# Nanobody mutations against a sortilin N-terminal domain-containing protein

A loop tryptophan, the largest side chain at the binding site, marked out the surface of the target, a sortilin N-terminal domain-containing protein from a Chloroflexota bacterium. The binder was a 125-residue nanobody. All structures and binding effects described here were computed, and are plausible estimates rather than measurements.

Target sequence: MNVVVVDPRNPKNVFAAGIAGVFRSNDAGLNWESKSNGLENAAIVALAQNPTKPDTLFASTENGKIFRSDDGAQSWQFVSAGETK

Starting nanobody: DVQLVESGGGLVQPGGSLRLSCAASGRTFSTYAMGWFRQAPGKAREFVVAITSGGRTLDAVSLEGRFTISRDNAKNTVYLQINSLRPEDTAVYYCASQGEGRSPFLDFEGAYDYWGQGTLVTVSS

Backbone model:
Amino acid sequence: MNVVVVDPRNPKNVFAAGIAGVFRSNDAGLNWESKSNGLENAAIVALAQNPTKPDTLFASTENGKIFRSDDGAQSWQFVSAGETK
Amino acid sequence: DVQLVESGGGLVQPGGSLRLSCAASGRTFSTYAMGWFRQAPGKAREFVVAITSGGRTLDAVSLEGRFTISRDNAKNTVYLQINSLRPEDTAVYYCASQGEGRSPFLDFEGAYDYWGQGTLVTVSS
């Protein structure tokens, strides 16, 4: 499963996420770098970018945890556990 | 030039197991993701499993973990272990290697630039 987020203010800036973690492209999806520092070893099931703060992103894992980045996915910090149901 | 050669296919009984090999030549593949796809008669080729250069694996959810990929970088070889074989697993199995673009979409054919010729696995009762 993969999620794709295109930065609405800079469409060359694209994020993708899935079982291999979070990736970022600076060339509209031609080349990708892994951006999973601080994430758990778990599949990423959702990814969101703050549309007015493009360096702020949220990722959720298959086990319900939510992580936040404030540096364009360079690093991630745990911020909450989702509901069990 | 880059070549991938699959082997290990054949006729197996339902419930059995089989191990496929994919030997790579023409470059060292230790820094690239590798994948297995399969194509059953009359169907589109579909994703089975992949392994990243770092050893993380991705498998198709519908296959319920019966397919395990591994790699032996010293031998430049990737393996597919198939357990609890079912008649619907009958297909030609293809090994694939990622190219320089390093796409994160390992479950799509477009992530892979190099493909083997395939090896046939037939499951019968």

Numbering runs sequentially along each chain. Initially, the nanobody's CDR3 loop placed Pro104 against target Ala16, Phe23 and Trp32, and Phe105 against Asn2 and Trp32. In CDR2, Thr52 rested on target Ala20. Each design carried one mutation of the baseline, the best design up to that point.

## R102F

Arg102, in CDR3, grazed target Trp32. With phenylalanine in its place, the design ranked about the same and was not kept. The ring packed against target Phe23, but this contact brought no evident gain.

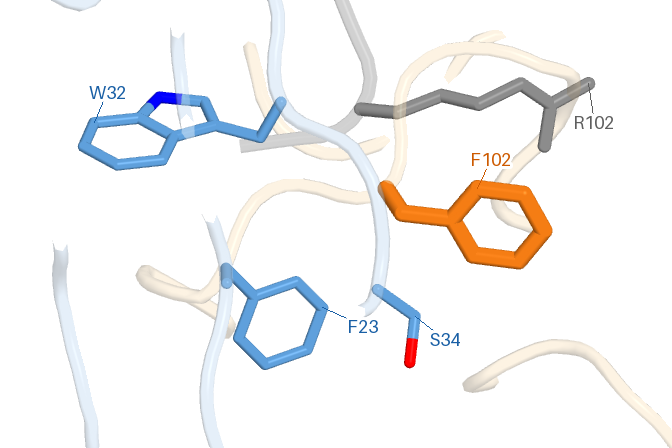
R102F near target Phe23, Trp32 and Ser34, with the old side chain gray, the new one orange and target residues blue. The close-ups each come from a single predicted structure, whose polar contacts are dashed; only those that persist from model to model count as bonds in the text.

## P104F

Phenylalanine replaced Pro104, which nestled against target Ala16, Phe23 and Trp32. This mutation was predicted to destabilize the complex. No reliable pose emerged, perhaps because the loop needed proline's compact, backbone-restraining ring.

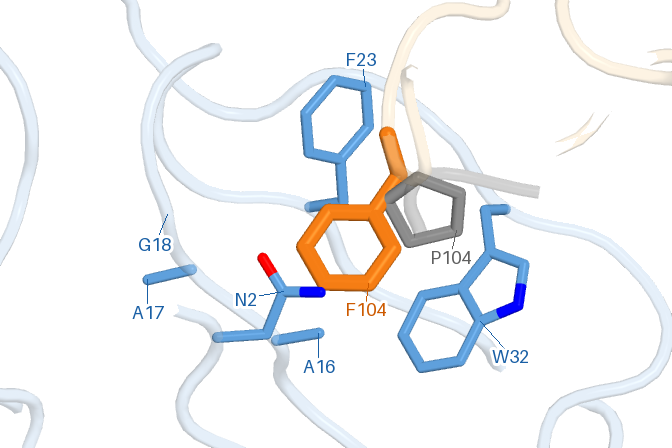
P104F beside target Ala16, Phe23 and Trp32.

## R56L

In CDR2, Arg56 only brushed target Asn41. Changing it to leucine was predicted to stabilize the complex, and this design became the baseline. Leu56 packed against target Ile19, Asn41 and Ala42, a largely nonpolar patch that probably suited a short hydrocarbon side chain better than a long, charged one.

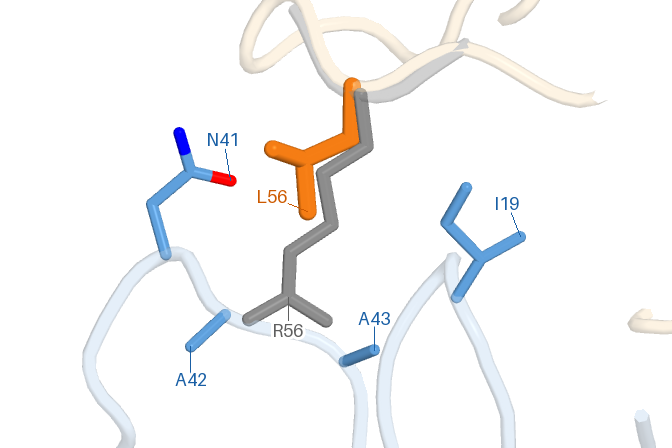
R56L among target Ile19, Asn41, Ala42 and Ala43.

## T57I

Neighbouring Thr57, in faint contact with target Ile19, became isoleucine. The ranking hardly moved, and threonine stayed. Ile57 touched Ile19 just as lightly, suggesting that the added nonpolar surface found little to cover.

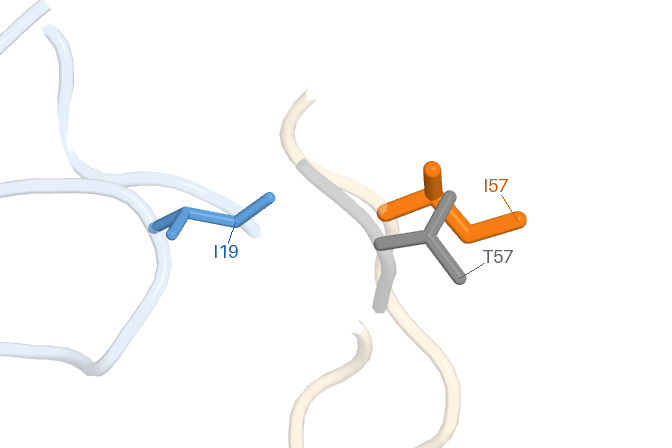
T57I next to target Ile19.

## P104Y

Tyrosine was substituted for Pro104, the CDR3 residue lying on target Ala16, Phe23 and Trp32. The design ranked far worse. Its placement was uncertain; like phenylalanine, tyrosine may have been a poor fit while also loosening the loop.

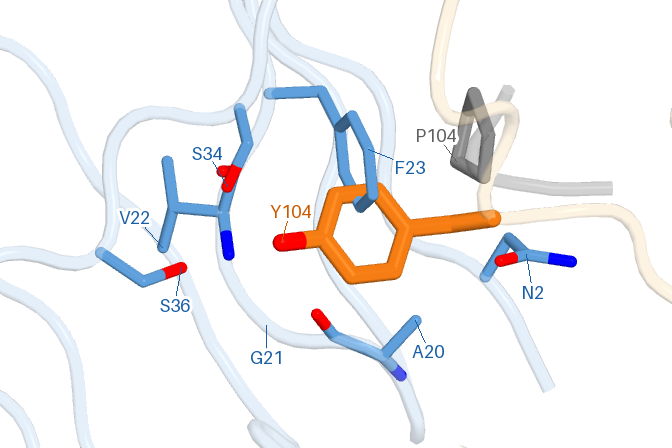
P104Y with target Asn2, Ala20 and Phe23.

## L56I

Leu56, seated on target Ile19, Asn41 and Ala42, was exchanged for its isomer isoleucine. The prediction was a less stable complex, with no dependable pose. Isoleucine branches closer to the backbone, so shape apparently mattered as well as hydrophobicity.

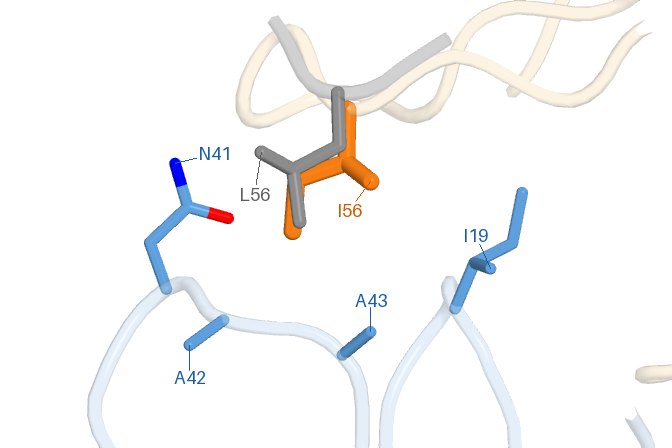
L56I near target Ile19, Asn41 and Ala42.

## L56F

Phenylalanine next took over from Leu56 at the same three target residues. This design ranked worse than the baseline. It could not be placed with confidence, possibly because a broad, flat ring matched the patch less well than leucine's forked tip.

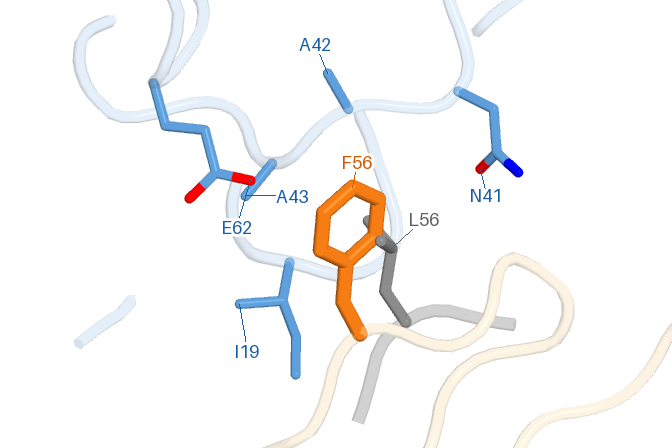
L56F with target Ile19, Asn41, Ala42 and Glu62.

## P104L

Leucine offered an aliphatic alternative to Pro104 against target Ala16, Phe23 and Trp32. It was predicted to destabilize the complex greatly. The pose was again unresolved, and nonpolar character alone seemed unable to replace proline's geometry.

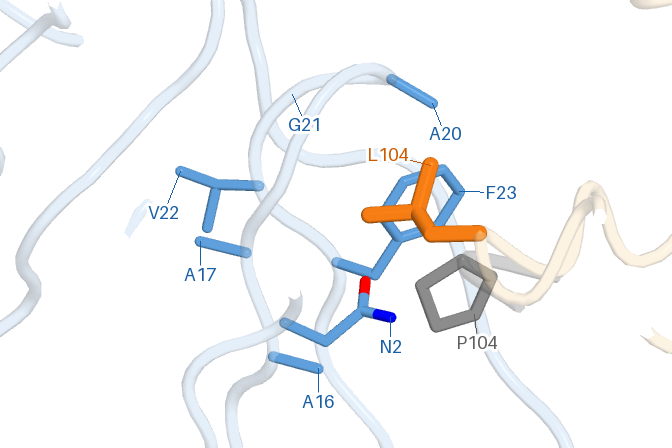
P104L beside target Asn2, Ala16 and Phe23.

## F105T

Phe105, which leaned on target Asn2 and Trp32, was shortened to threonine. The resulting design ranked worse and lacked a trustworthy pose. A small polar side chain presumably could not cover the tryptophan as an aromatic ring had.

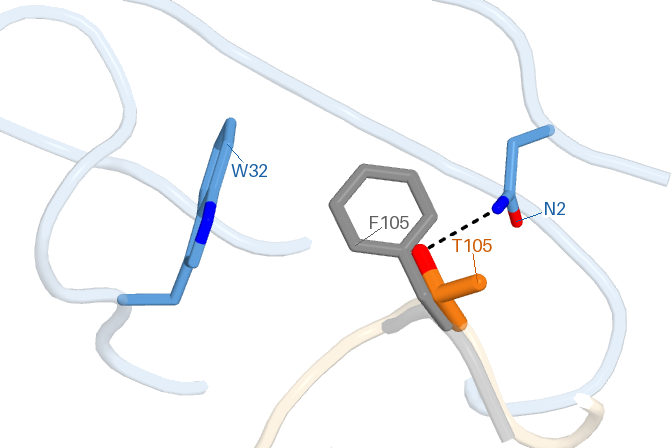
F105T near target Asn2 and Trp32.

## L56M

Unbranched methionine replaced Leu56 and its packing on target Ile19, Asn41 and Ala42. Predicted stability fell. Met56 lay against target Ala43 instead, while binder Phe105 picked up target Val4. These gains probably did not repay the loss of leucine's contacts.

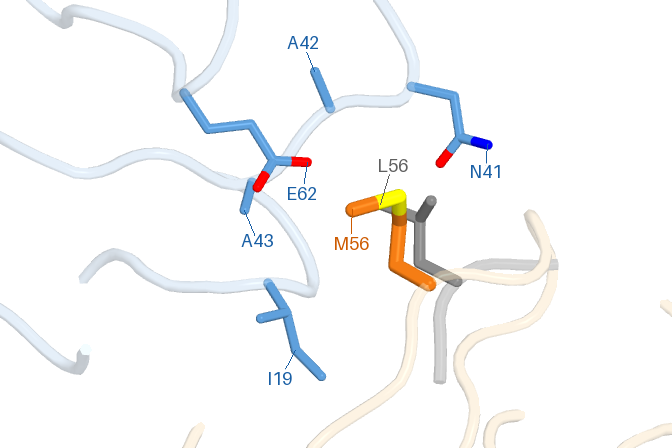
L56M among target Ile19, Asn41, Ala42 and Ala43.

## L58E

Leu58 of CDR2, which skimmed target Ile19, was mutated to glutamate. The design ranked better and became the baseline, retaining Leu56. Glu58 lightly touched target Met1 and Ile19, but the clearer changes were in CDR3. The Pro104 backbone hydrogen-bonded to target Asn2, Phe105 packed on Val4, and Leu106 met Ile19. The benefit may therefore have come from a resettling of the interface.

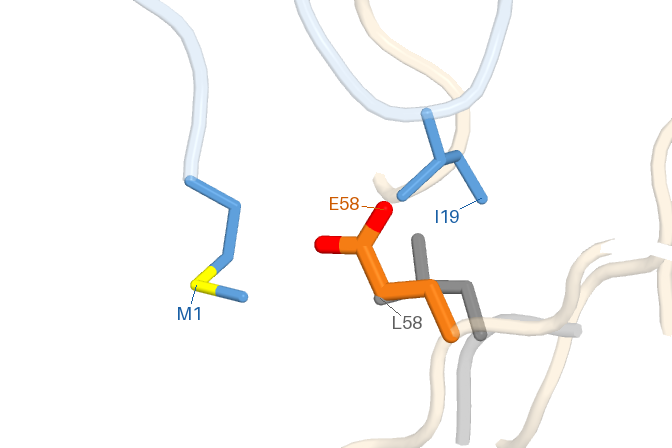
L58E beside target Met1 and Ile19.

## L56R

Arginine was restored in place of Leu56, which still contacted target Ile19, Asn41 and Ala42. This reversion ranked far worse, although Arg56 packed on Ile19, Ala42 and Ala43 and formed a salt bridge with target Glu62. The contacts alone did not explain the drop; stripping water from a charged side chain may have cost more than the ion pair returned.

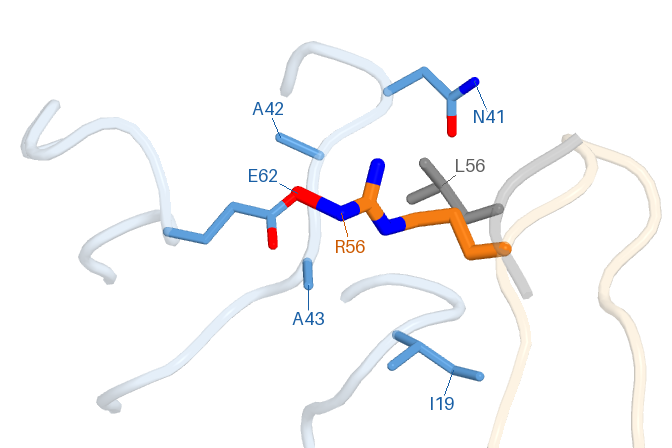
L56R with target Ile19, Ala42, Ala43 and Glu62.

## R102L

Arg102, now brushing target Phe23 and Trp32, was changed to leucine. The mutation was predicted to stabilize the complex and joined the baseline. Leu102 made only glancing contacts with those residues and target Ser34, leaving the gain largely unexplained. Charge removal was unlikely to be the whole reason, since phenylalanine had been neutral, albeit on an earlier baseline.

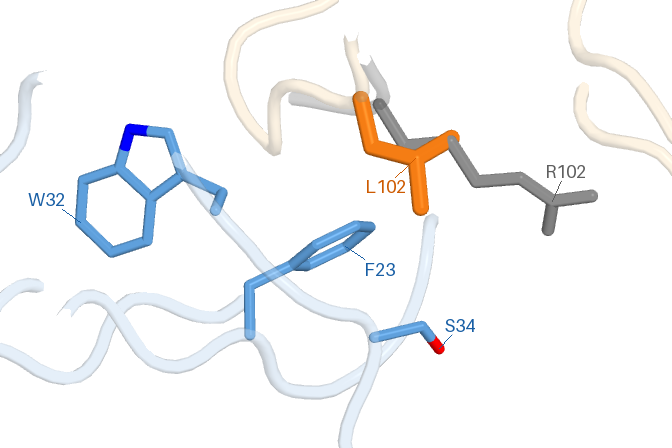
R102L near target Phe23, Trp32 and Ser34.

## L56Y

Tyrosine took the place of Leu56 against target Ile19, Asn41 and Ala42. A large destabilization was predicted, and no convincing pose was found. As with phenylalanine, the ring probably fitted poorly, and its hydroxyl may have added a polar penalty.

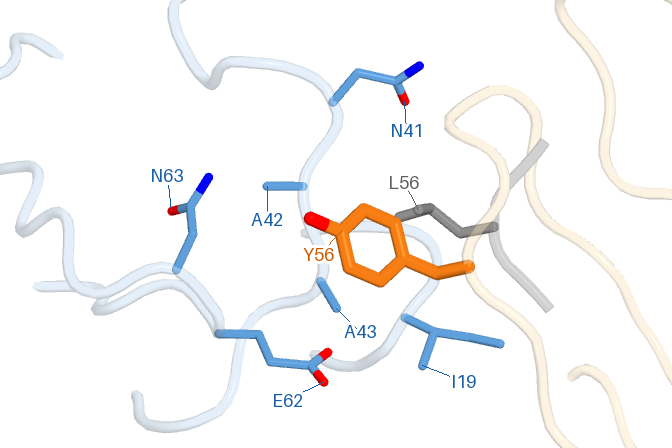
L56Y with target Ile19, Asn41, Ala42 and Glu62.

## P104S

Serine replaced Pro104, which packed on target Ala16, Phe23 and Trp32 and hydrogen-bonded through its backbone to Asn2. The design ranked far worse, with its position on the target in doubt. Because serine is small, excess bulk could not account for every loss here. Proline's rigidity and close fit were the likelier common factor.

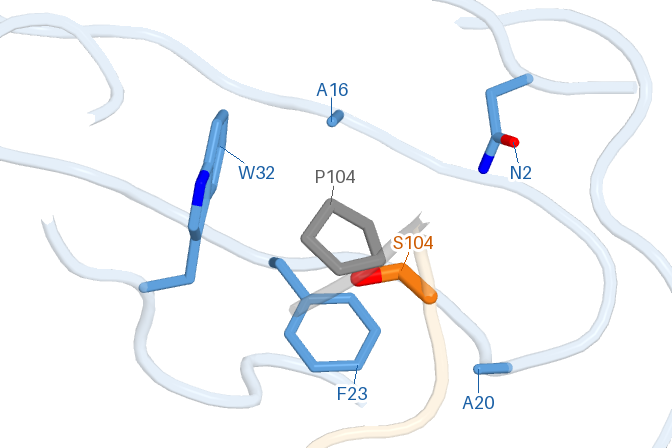
P104S beside target Asn2, Ala16, Phe23 and Trp32.

## G101K

Gly101, a CDR3 residue with no consistent target contact, became lysine. This design ranked better and was adopted as the baseline. Lys101 only grazed target Leu30 and Asn31, too little to explain the result. Replacing flexible glycine may have steadied the loop.

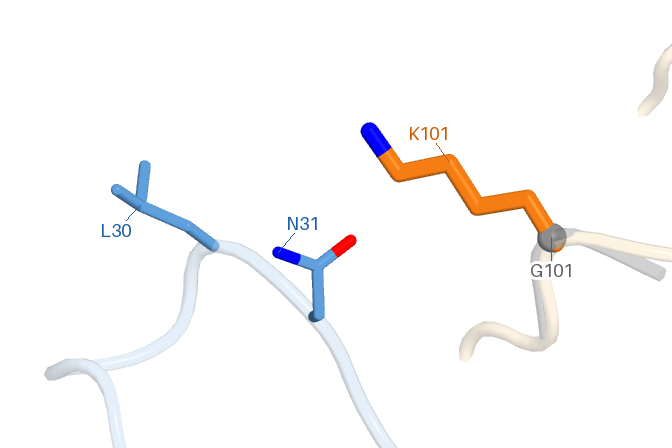
G101K near target Leu30 and Asn31.

## The combined mutations R56L, L58E, R102L and G101K

The best design carried these four mutations and ranked far better than the starting nanobody.

Final nanobody: DVQLVESGGGLVQPGGSLRLSCAASGRTFSTYAMGWFRQAPGKAREFVVAITSGGLTEDAVSLEGRFTISRDNAKNTVYLQINSLRPEDTAVYYCASQGEKLSPFLDFEGAYDYWGQGTLVTVSS

Its interface was predicted with confidence. In CDR2, Thr52, Leu56 and Glu58 gathered around target Ile19, joined by Leu106 from CDR3. Binder Gly54 made a backbone hydrogen bond to target Asn41, and Glu58 hydrogen-bonded to the backbone of target Met1. In CDR3, Leu102 now packed on target Phe23, while Pro104 and Phe105 shared Asn2, Ala16 and Trp32.

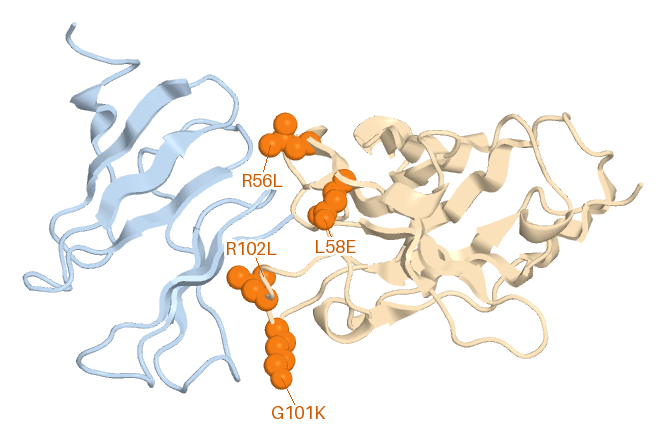
The final complex, with the target pale blue, the nanobody pale orange and the mutated side chains as orange spheres.

## What the predictions favored

The predictions favored closely fitted nonpolar side chains on two patches. Against target Ala16, Phe23 and Trp32, the binder did best with proline at 104, beside an aromatic ring at 105. Against target Ile19, Asn41 and Ala42, leucine at 56 outranked every alternative tried. At the margins, glutamate at 58, lysine at 101 and leucine at 102 were preferred, for less certain reasons.

The changes to avoid were replacing Pro104, shrinking Phe105 to threonine, and putting aromatic, charged or differently shaped nonpolar residues at 56. Neither added hydrophobicity nor a new salt bridge was enough by itself to improve predicted binding.